The target is a DUF4254 domain-containing protein from Actinomycetota, and the sequence used here may be a single domain of it.

Target sequence: MADGHKPVTQHVTHVREILPRSASIIEAFRDTTSKDHPGQLVLDTANELANHHQQQWDAEDASRTPGASAGDIAASKRLIDELNARRVALVEQIDEWVASQIHSRADASLHTETLGSVIDRLAIAWVRANSLINTNDARDRARLALRQLAELADAYDDLIRDVATGHRRLPAWHPLKTYRSAS

The starting design is a 68-residue minibinder that meets the target with two helices: GDTPEQRARKKRQRQALLRDLFAHAVRQIDRFRREVREGGSVEALYRKMMRAIDRKFNSLYDQVREIE

Co-folded model of the target and the binder:
Amino acid sequence: MADGHKPVTQHVTHVREILPRSASIIEAFRDTTSKDHPGQLVLDTANELANHHQQQWDAEDASRTPGASAGDIAASKRLIDELNARRVALVEQIDEWVASQIHSRADASLHTETLGSVIDRLAIAWVRANSLINTNDARDRARLALRQLAELADAYDDLIRDVATGHRRLPAWHPLKTYRSAS
Amino acid sequence: GDTPEQRARKKRQRQALLRDLFAHAVRQIDRFRREVREGGSVEALYRKMMRAIDRKFNSLYDQVREIE
């Protein structure tokens, strides 16, 4: 008896189980996760991305504070450069995991961003919304940031559904691992 | 002023309200997509969705700010 191809239903069920939905991603941005999820690496990395973007937001905010010394501004810019390098590493960590776990049909439509890049964008949107809702006189900006986060999260859920059903595939690009020279 | 414990509790309260606003927005987007599939006008349903999201945001925004 020859082993046949894995049924499409088993593939769809597997991908749905390991790719966290946006609600789980957003919960991971808020707090550390302690559950055993098949995609736990993604949730843990998402938490680190949100923490990273919060640090970057705070550092950029500090660099614009009236009265900040030239030394304070220079220190903030060095921190931002270091954080950018860490962000790239976290995005690559997600993408390496996806490459190991998700195998797509070659004729599926190619999505324009890697999963790590999409989750990074979600983390940025989360930090912006969270920061603006806590900022005085930022009501309209906070409302816009919330709507943009929700729209991006809905699009993310479409993406993982389309990947699971074989209608889309995620790129496996190898970005150059170069950092900007300190200026 | 607040103790560190009070500040942490207020931060958790604000984040919970933001999570609730986010969850409501996601539910409105899901409703919009369902109603479009059922044959409704895309433009009219989109405006209905945006108004519901804005209404919920406005109703809870002052609560978020009062936790300070």

The site is mostly helical. It offers nonpolar surface at target Ile26, Trp126, Ile133, Leu146 and Leu149, along with arginines at 30, 139, 143 and 147 and acidic groups at Glu27, Asp154 and Asp158. Every structure and binding outcome here is predicted, and none is measured. Each step makes one replacement in the working design, the best variant up to that point.

## Step 1: Asp30

Replacing binder aspartate 30 with valine leaves predicted binding about the same. The aspartate, on the first helix, sits near the like charge of target Asp154, while valine makes no steady contact. Removing that apparent repulsion brings no clear benefit, so the starting design remains the working design.

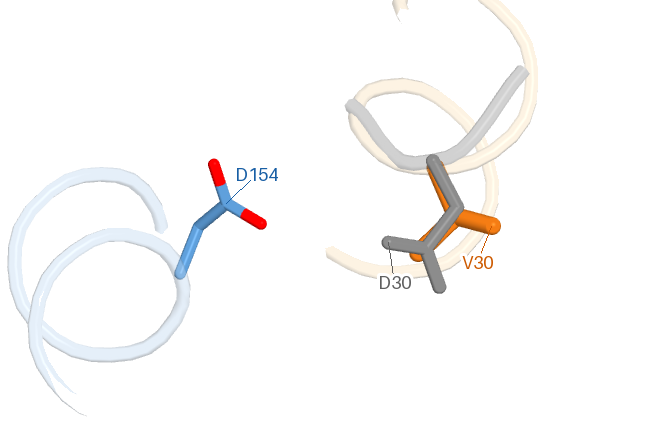
Aspartate 30 to valine beside target Asp154, with the old side chain in gray, the new one in orange and target residues in blue. Each close-up shows one of several predicted models, with close polar atoms joined by dashes; some don't hold up in repeat predictions, and the text doesn't count them.

## Step 2: Leu18

With leucine 18 changed to valine, the design is predicted to bind more tightly. Leucine on the first helix rests against target Trp126 and Asn130; valine keeps both and adds Ile133. Nearby, binder Gln15 gains contact with Trp126, among other small shifts. The shorter side chain may let this stretch of helix settle more snugly. Val18 joins the working design.

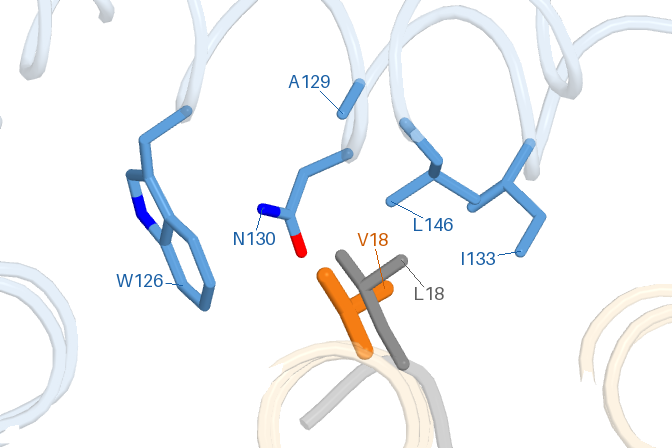
Leucine 18 to valine, with target Trp126, Asn130, Ile133 and Leu146.

## Step 3: Phe57

Phenylalanine 57 to aspartate is predicted to bind far worse. From the second helix, the ring lies against target Ala142, Leu146, Arg139 and Arg143. The variant cannot be placed on the target with confidence, so its contacts are unknown. An acid might seem suited to two arginines, but their long carbon stems, together with alanine and leucine, probably form a surface that needs nonpolar cover. Phe57 stays.

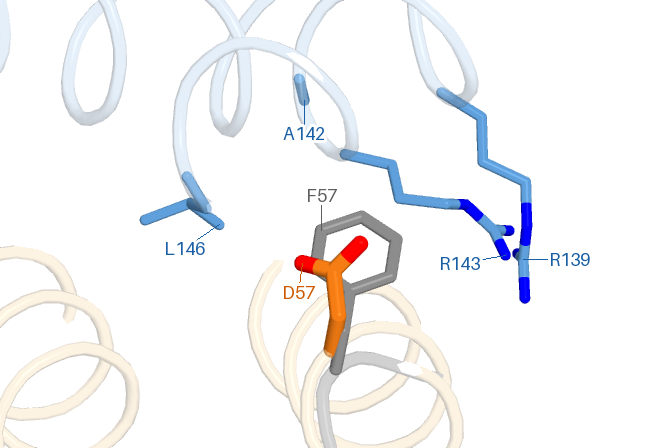
Phenylalanine 57 to aspartate, laid onto the working design's pose, with target Arg139, Ala142, Arg143 and Leu146.

## Step 4: Phe22

Changing phenylalanine 22 to alanine gives a design predicted to bind far more tightly. The ring, on the first helix, touches target Ser22, Ile26, Leu149 and Ala153. Alanine keeps only Leu149, while binder Arg19 gains contact with target Trp126. A plausible reading is that the ring is too bulky here and holds the helix away, so touching more residues need not mean fitting better. Ala22 is carried forward.

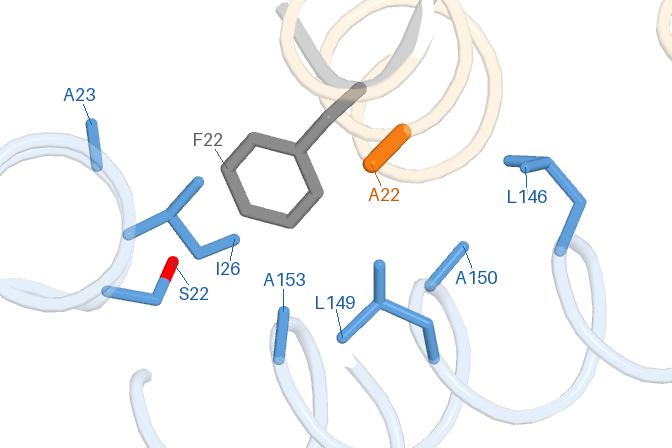
Phenylalanine 22 to alanine, among target residues including Ser22, Ile26, Leu149 and Ala153.

## Step 5: Arg31

Arginine 31 to glutamine makes little difference to predicted binding. Neither side chain at this first-helix position holds a steady contact with the target, which fits the outcome. The working design keeps arginine.

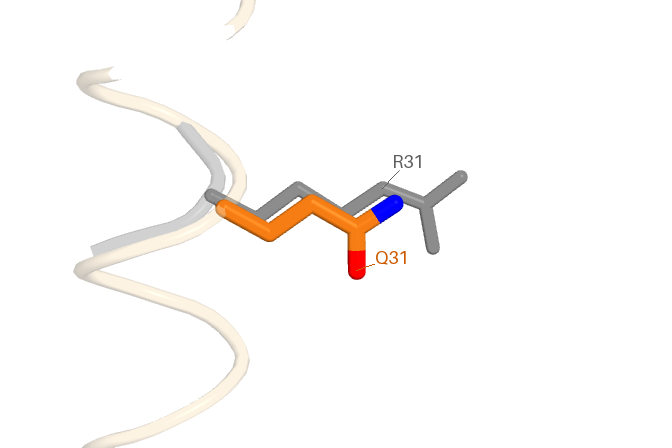
Arginine 31 to glutamine, with no target residue near enough to draw.

## Step 6: Glu68

The design is predicted to bind about as well after glutamate 68 is changed to glutamine. This last residue of the binder only grazes target Asn134, and glutamine forms a hydrogen bond to it. A bond from a presumably mobile, water-exposed chain end may be worth little. The replacement is not kept.

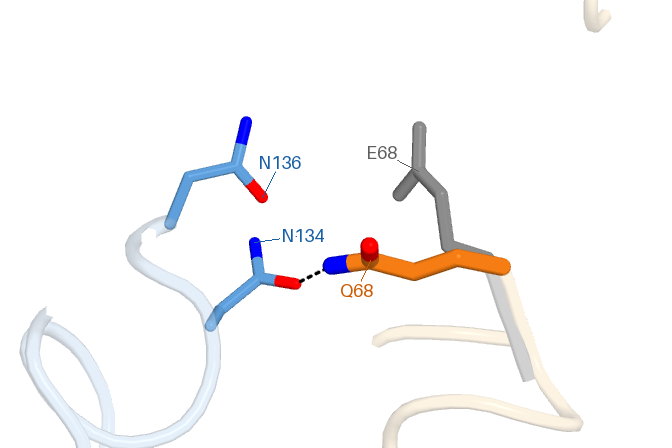
Glutamate 68 to glutamine, near target Asn134 and Asn136.

## Step 7: Gln15

When glutamine 15 is changed to aspartate, the design is predicted to bind far more weakly. Both residues lie against target Arg30 and Trp126 from the first helix, so the contacts alone do not explain the loss. Possibly a short, charged side chain is costly to shield from water beside the tryptophan, even with an arginine close by. Gln15 is retained.

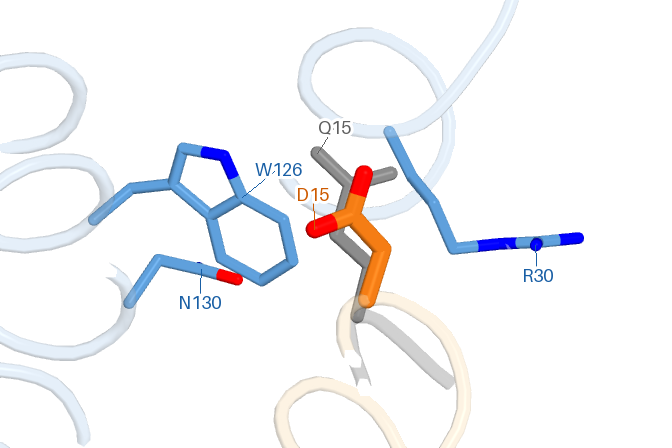
Glutamine 15 to aspartate, with target Arg30, Trp126 and Asn130.

## Step 8: Arg14

Arginine 14 to isoleucine leaves predicted binding essentially level. Either residue on the first helix touches target Asn134. Elsewhere, target Ile133 gains binder Phe57 and Leu60 as partners but loses Val18, and the salt bridge from binder Asp62 to target Arg139 disappears. These shifts may offset each other, and arginine stays.

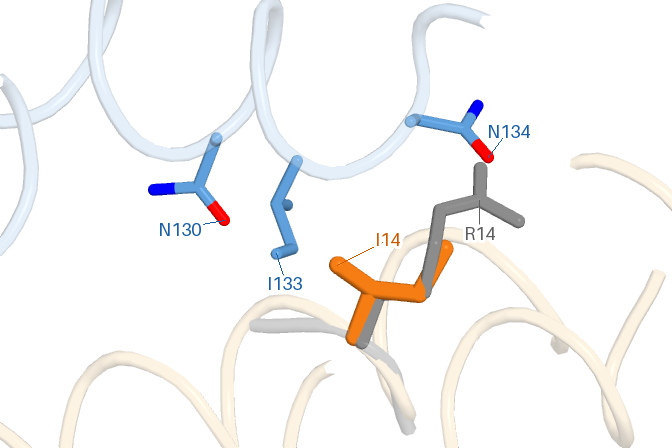
Arginine 14 to isoleucine, with target Asn130, Ile133 and Asn134.

## Step 9: Leu21

Leucine 21 to tyrosine is predicted to bind better. Both side chains reach from the first helix to target Leu146, and with tyrosine present binder Leu60 meets that leucine too. Fuller nonpolar packing there may outweigh what is lost: binder Arg19 leaves target Trp126, Asp62 loses its salt bridge to target Arg139, and Arg65 its hydrogen bond to target Asn136. Tyr21 enters the working design.

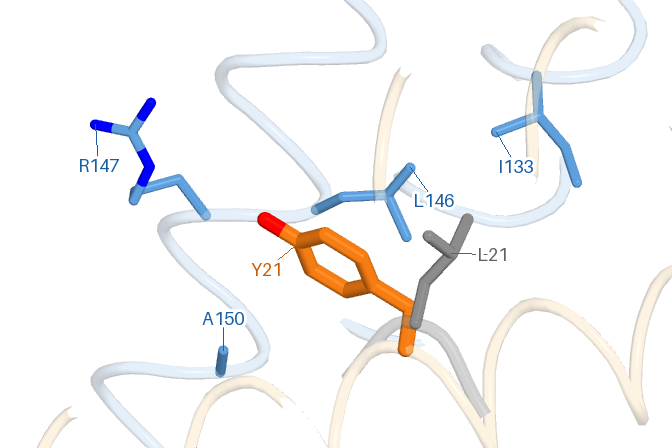
Leucine 21 to tyrosine, with target Ile133, Leu146, Arg147 and Ala150.

## Step 10: Ile29

Predicted binding holds steady on changing isoleucine 29 to valine. Both branched side chains on the first helix rest against target Asp154, so the extra methyl group appears to contribute little. Isoleucine remains.

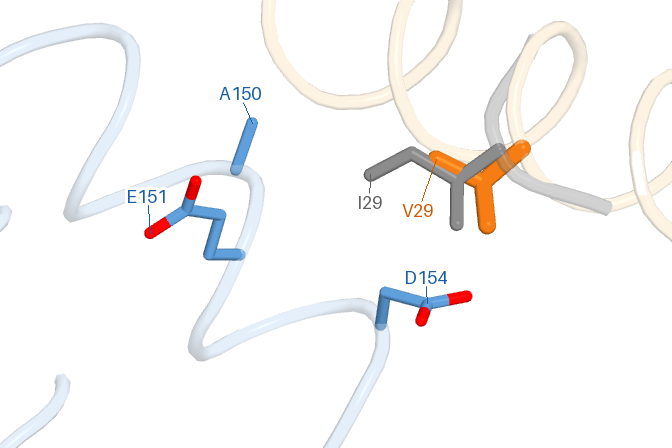
Isoleucine 29 to valine, with target Ala150, Glu151 and Asp154.

## Step 11: Ala16

Alanine 16 to glycine is predicted to bind much as before. Either residue only brushes target Arg30. Glycine generally makes a helix less stable, but no clear cost appears at this spot on the first helix. The working design is unchanged.

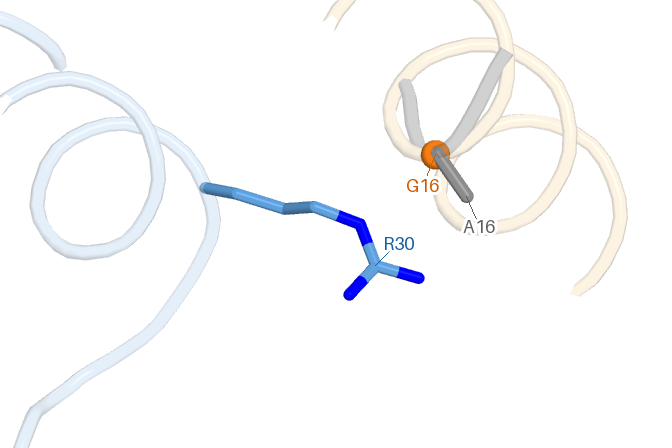
Alanine 16 to glycine, near target Arg30.

## Step 12: Asn58

Changing asparagine 58 to histidine has no clear effect on predicted binding. Each forms a hydrogen bond from the second helix to target Arg139, so histidine seems simply to do the same job. Asparagine is kept.

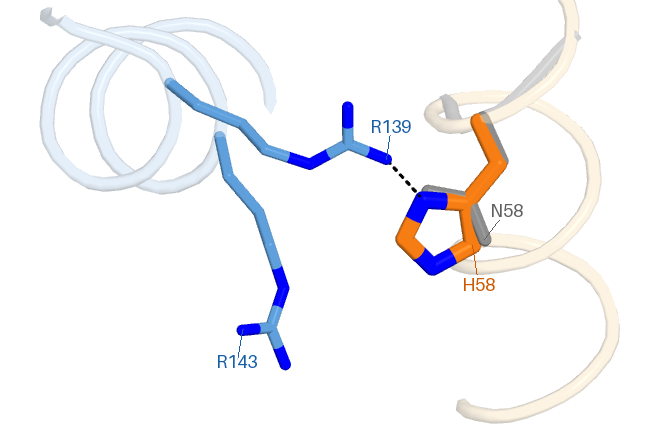
Asparagine 58 to histidine, with target Arg139 and Arg143.

## Step 13: Gln15

Glutamine 15 to tryptophan yields a design predicted to bind more weakly. Tryptophan keeps the contacts with target Arg30 and Trp126 and adds Asn130, so no lost contact accounts for this. Taken with the aspartate result, it suggests that the position suits a neutral, polar side chain of moderate size. Glutamine again stays.

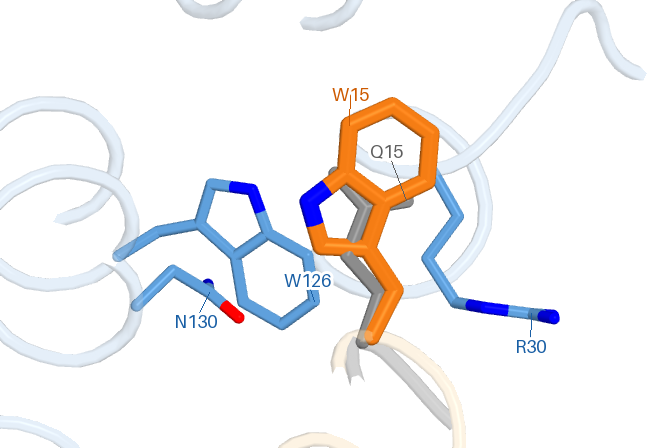
Glutamine 15 to tryptophan, with target Arg30, Trp126 and Asn130.

## Step 14: Tyr61

With tyrosine 61 changed to phenylalanine, predicted binding is about equal. Both rings on the second helix lie against target Arg139, and binder Arg14 picks up a contact with target Ile133. The hydroxyl group appears dispensable, though the working design retains it.

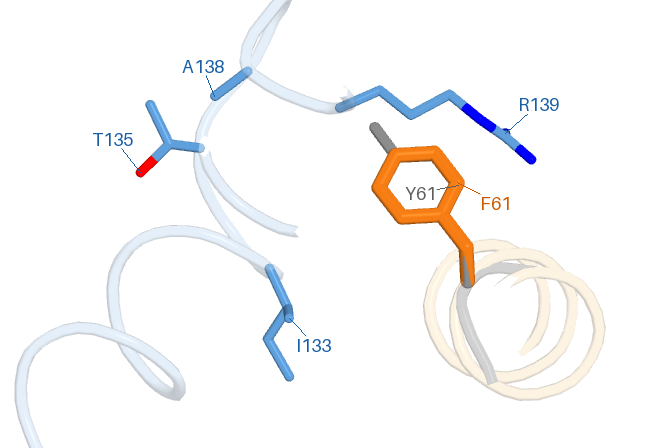
Tyrosine 61 to phenylalanine, with target Ile133, Thr135, Ala138 and Arg139.

## Step 15: Phe57

Phenylalanine 57 to methionine is predicted to bind worse. Methionine still reaches target Arg143 and Leu146 but gives up Arg139 and Ala142, and binder Val64 loses target Ile133. The penalty is smaller than with aspartate, consistent with a patch that accepts a nonpolar chain but is covered better by a broad ring. Phenylalanine is retained.

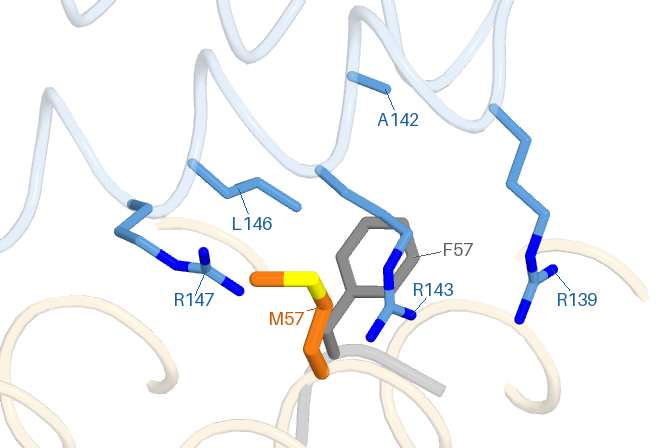
Phenylalanine 57 to methionine, with target Arg139, Ala142, Arg143, Leu146 and Arg147.

## Step 16: Arg65

Arginine 65 to tyrosine neither helps nor harms predicted binding appreciably. Arginine, late in the second helix, donates a hydrogen bond to the backbone of target Ile133. Tyrosine has no steady partner, while binder Arg14 gains contact with Ile133. The hydrogen bond seems inessential, but the replacement is not carried forward.

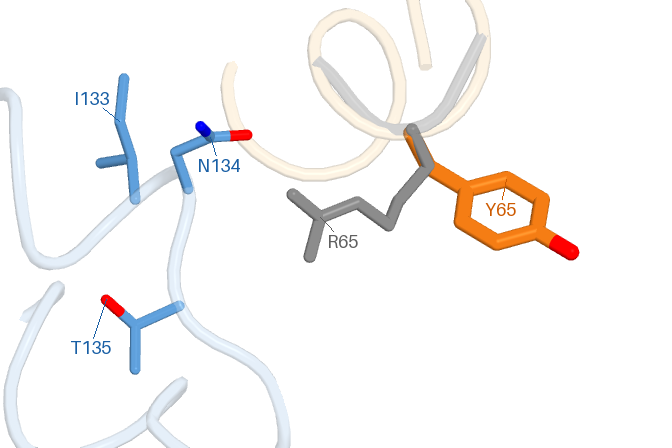
Arginine 65 to tyrosine, with target Ile133, Asn134 and Thr135.

## Step 17: Arg12

After arginine 12 is changed to glutamate, the design is predicted to bind about the same. Reversing the charge might be expected to attract target Arg30, but both residues on the first helix make only glancing contact with it, probably too little to matter. Arginine stays.

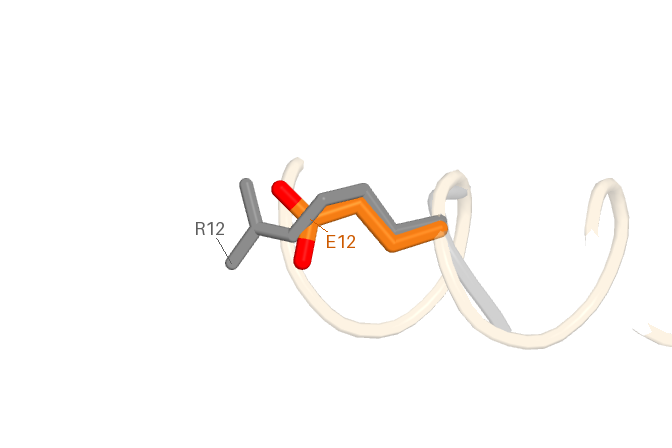
Arginine 12 to glutamate, with no target residue close enough to show.

## The resulting design and what the target wants

The best design overall carries leucine 18 to valine, phenylalanine 22 to alanine and leucine 21 to tyrosine. It is predicted to bind far more tightly than the start, and its interface is modelled with confidence.

Final sequence: GDTPEQRARKKRQRQALVRDYAAHAVRQIDRFRREVREGGSVEALYRKMMRAIDRKFNSLYDQVREIE

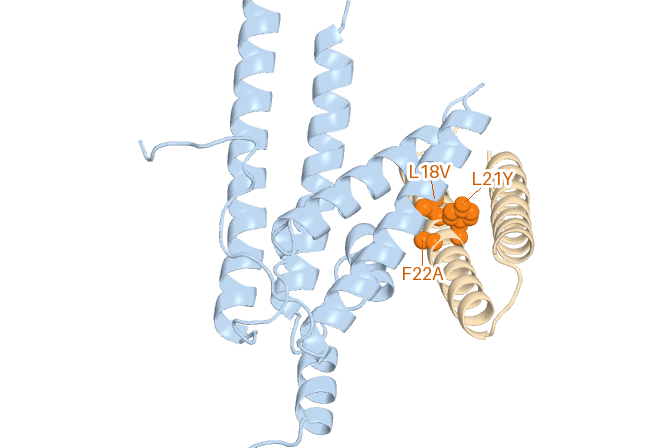
The whole final complex, with the target in pale blue, the binder in pale orange and the side chains that differ from the start as orange spheres.

On the binder's first helix, the predictions favor side chains closely matched in size to the target's nonpolar surface: alanine at 22 against Leu149, valine at 18 against Trp126, Asn130, Ile133 and Leu146, and tyrosine at 21 over Leu146. At binder position 15, beside target Arg30 and Trp126, they favor glutamine. On the second helix they favor phenylalanine at 57, spanning target Arg139, Ala142, Arg143 and Leu146, while binder Leu60 and Val64 cover target Ile133.

Polar contacts surround this core in the model. Binder Arg33 pairs with target Asp154 and Asp158, binder Asp54 with target Arg143, and binder Arg19 with target Glu27, though no step tests these pairs. Target Arg139 accepts either asparagine or histidine at binder position 58, and either tyrosine or phenylalanine at 61.

The predictions argue against a bulky ring at binder position 22, aspartate or tryptophan at 15, and aspartate or methionine at 57. A nearby target arginine is not reason enough to put an acid in a packed position, and the charge changes tried around the rim leave predicted binding about where it was.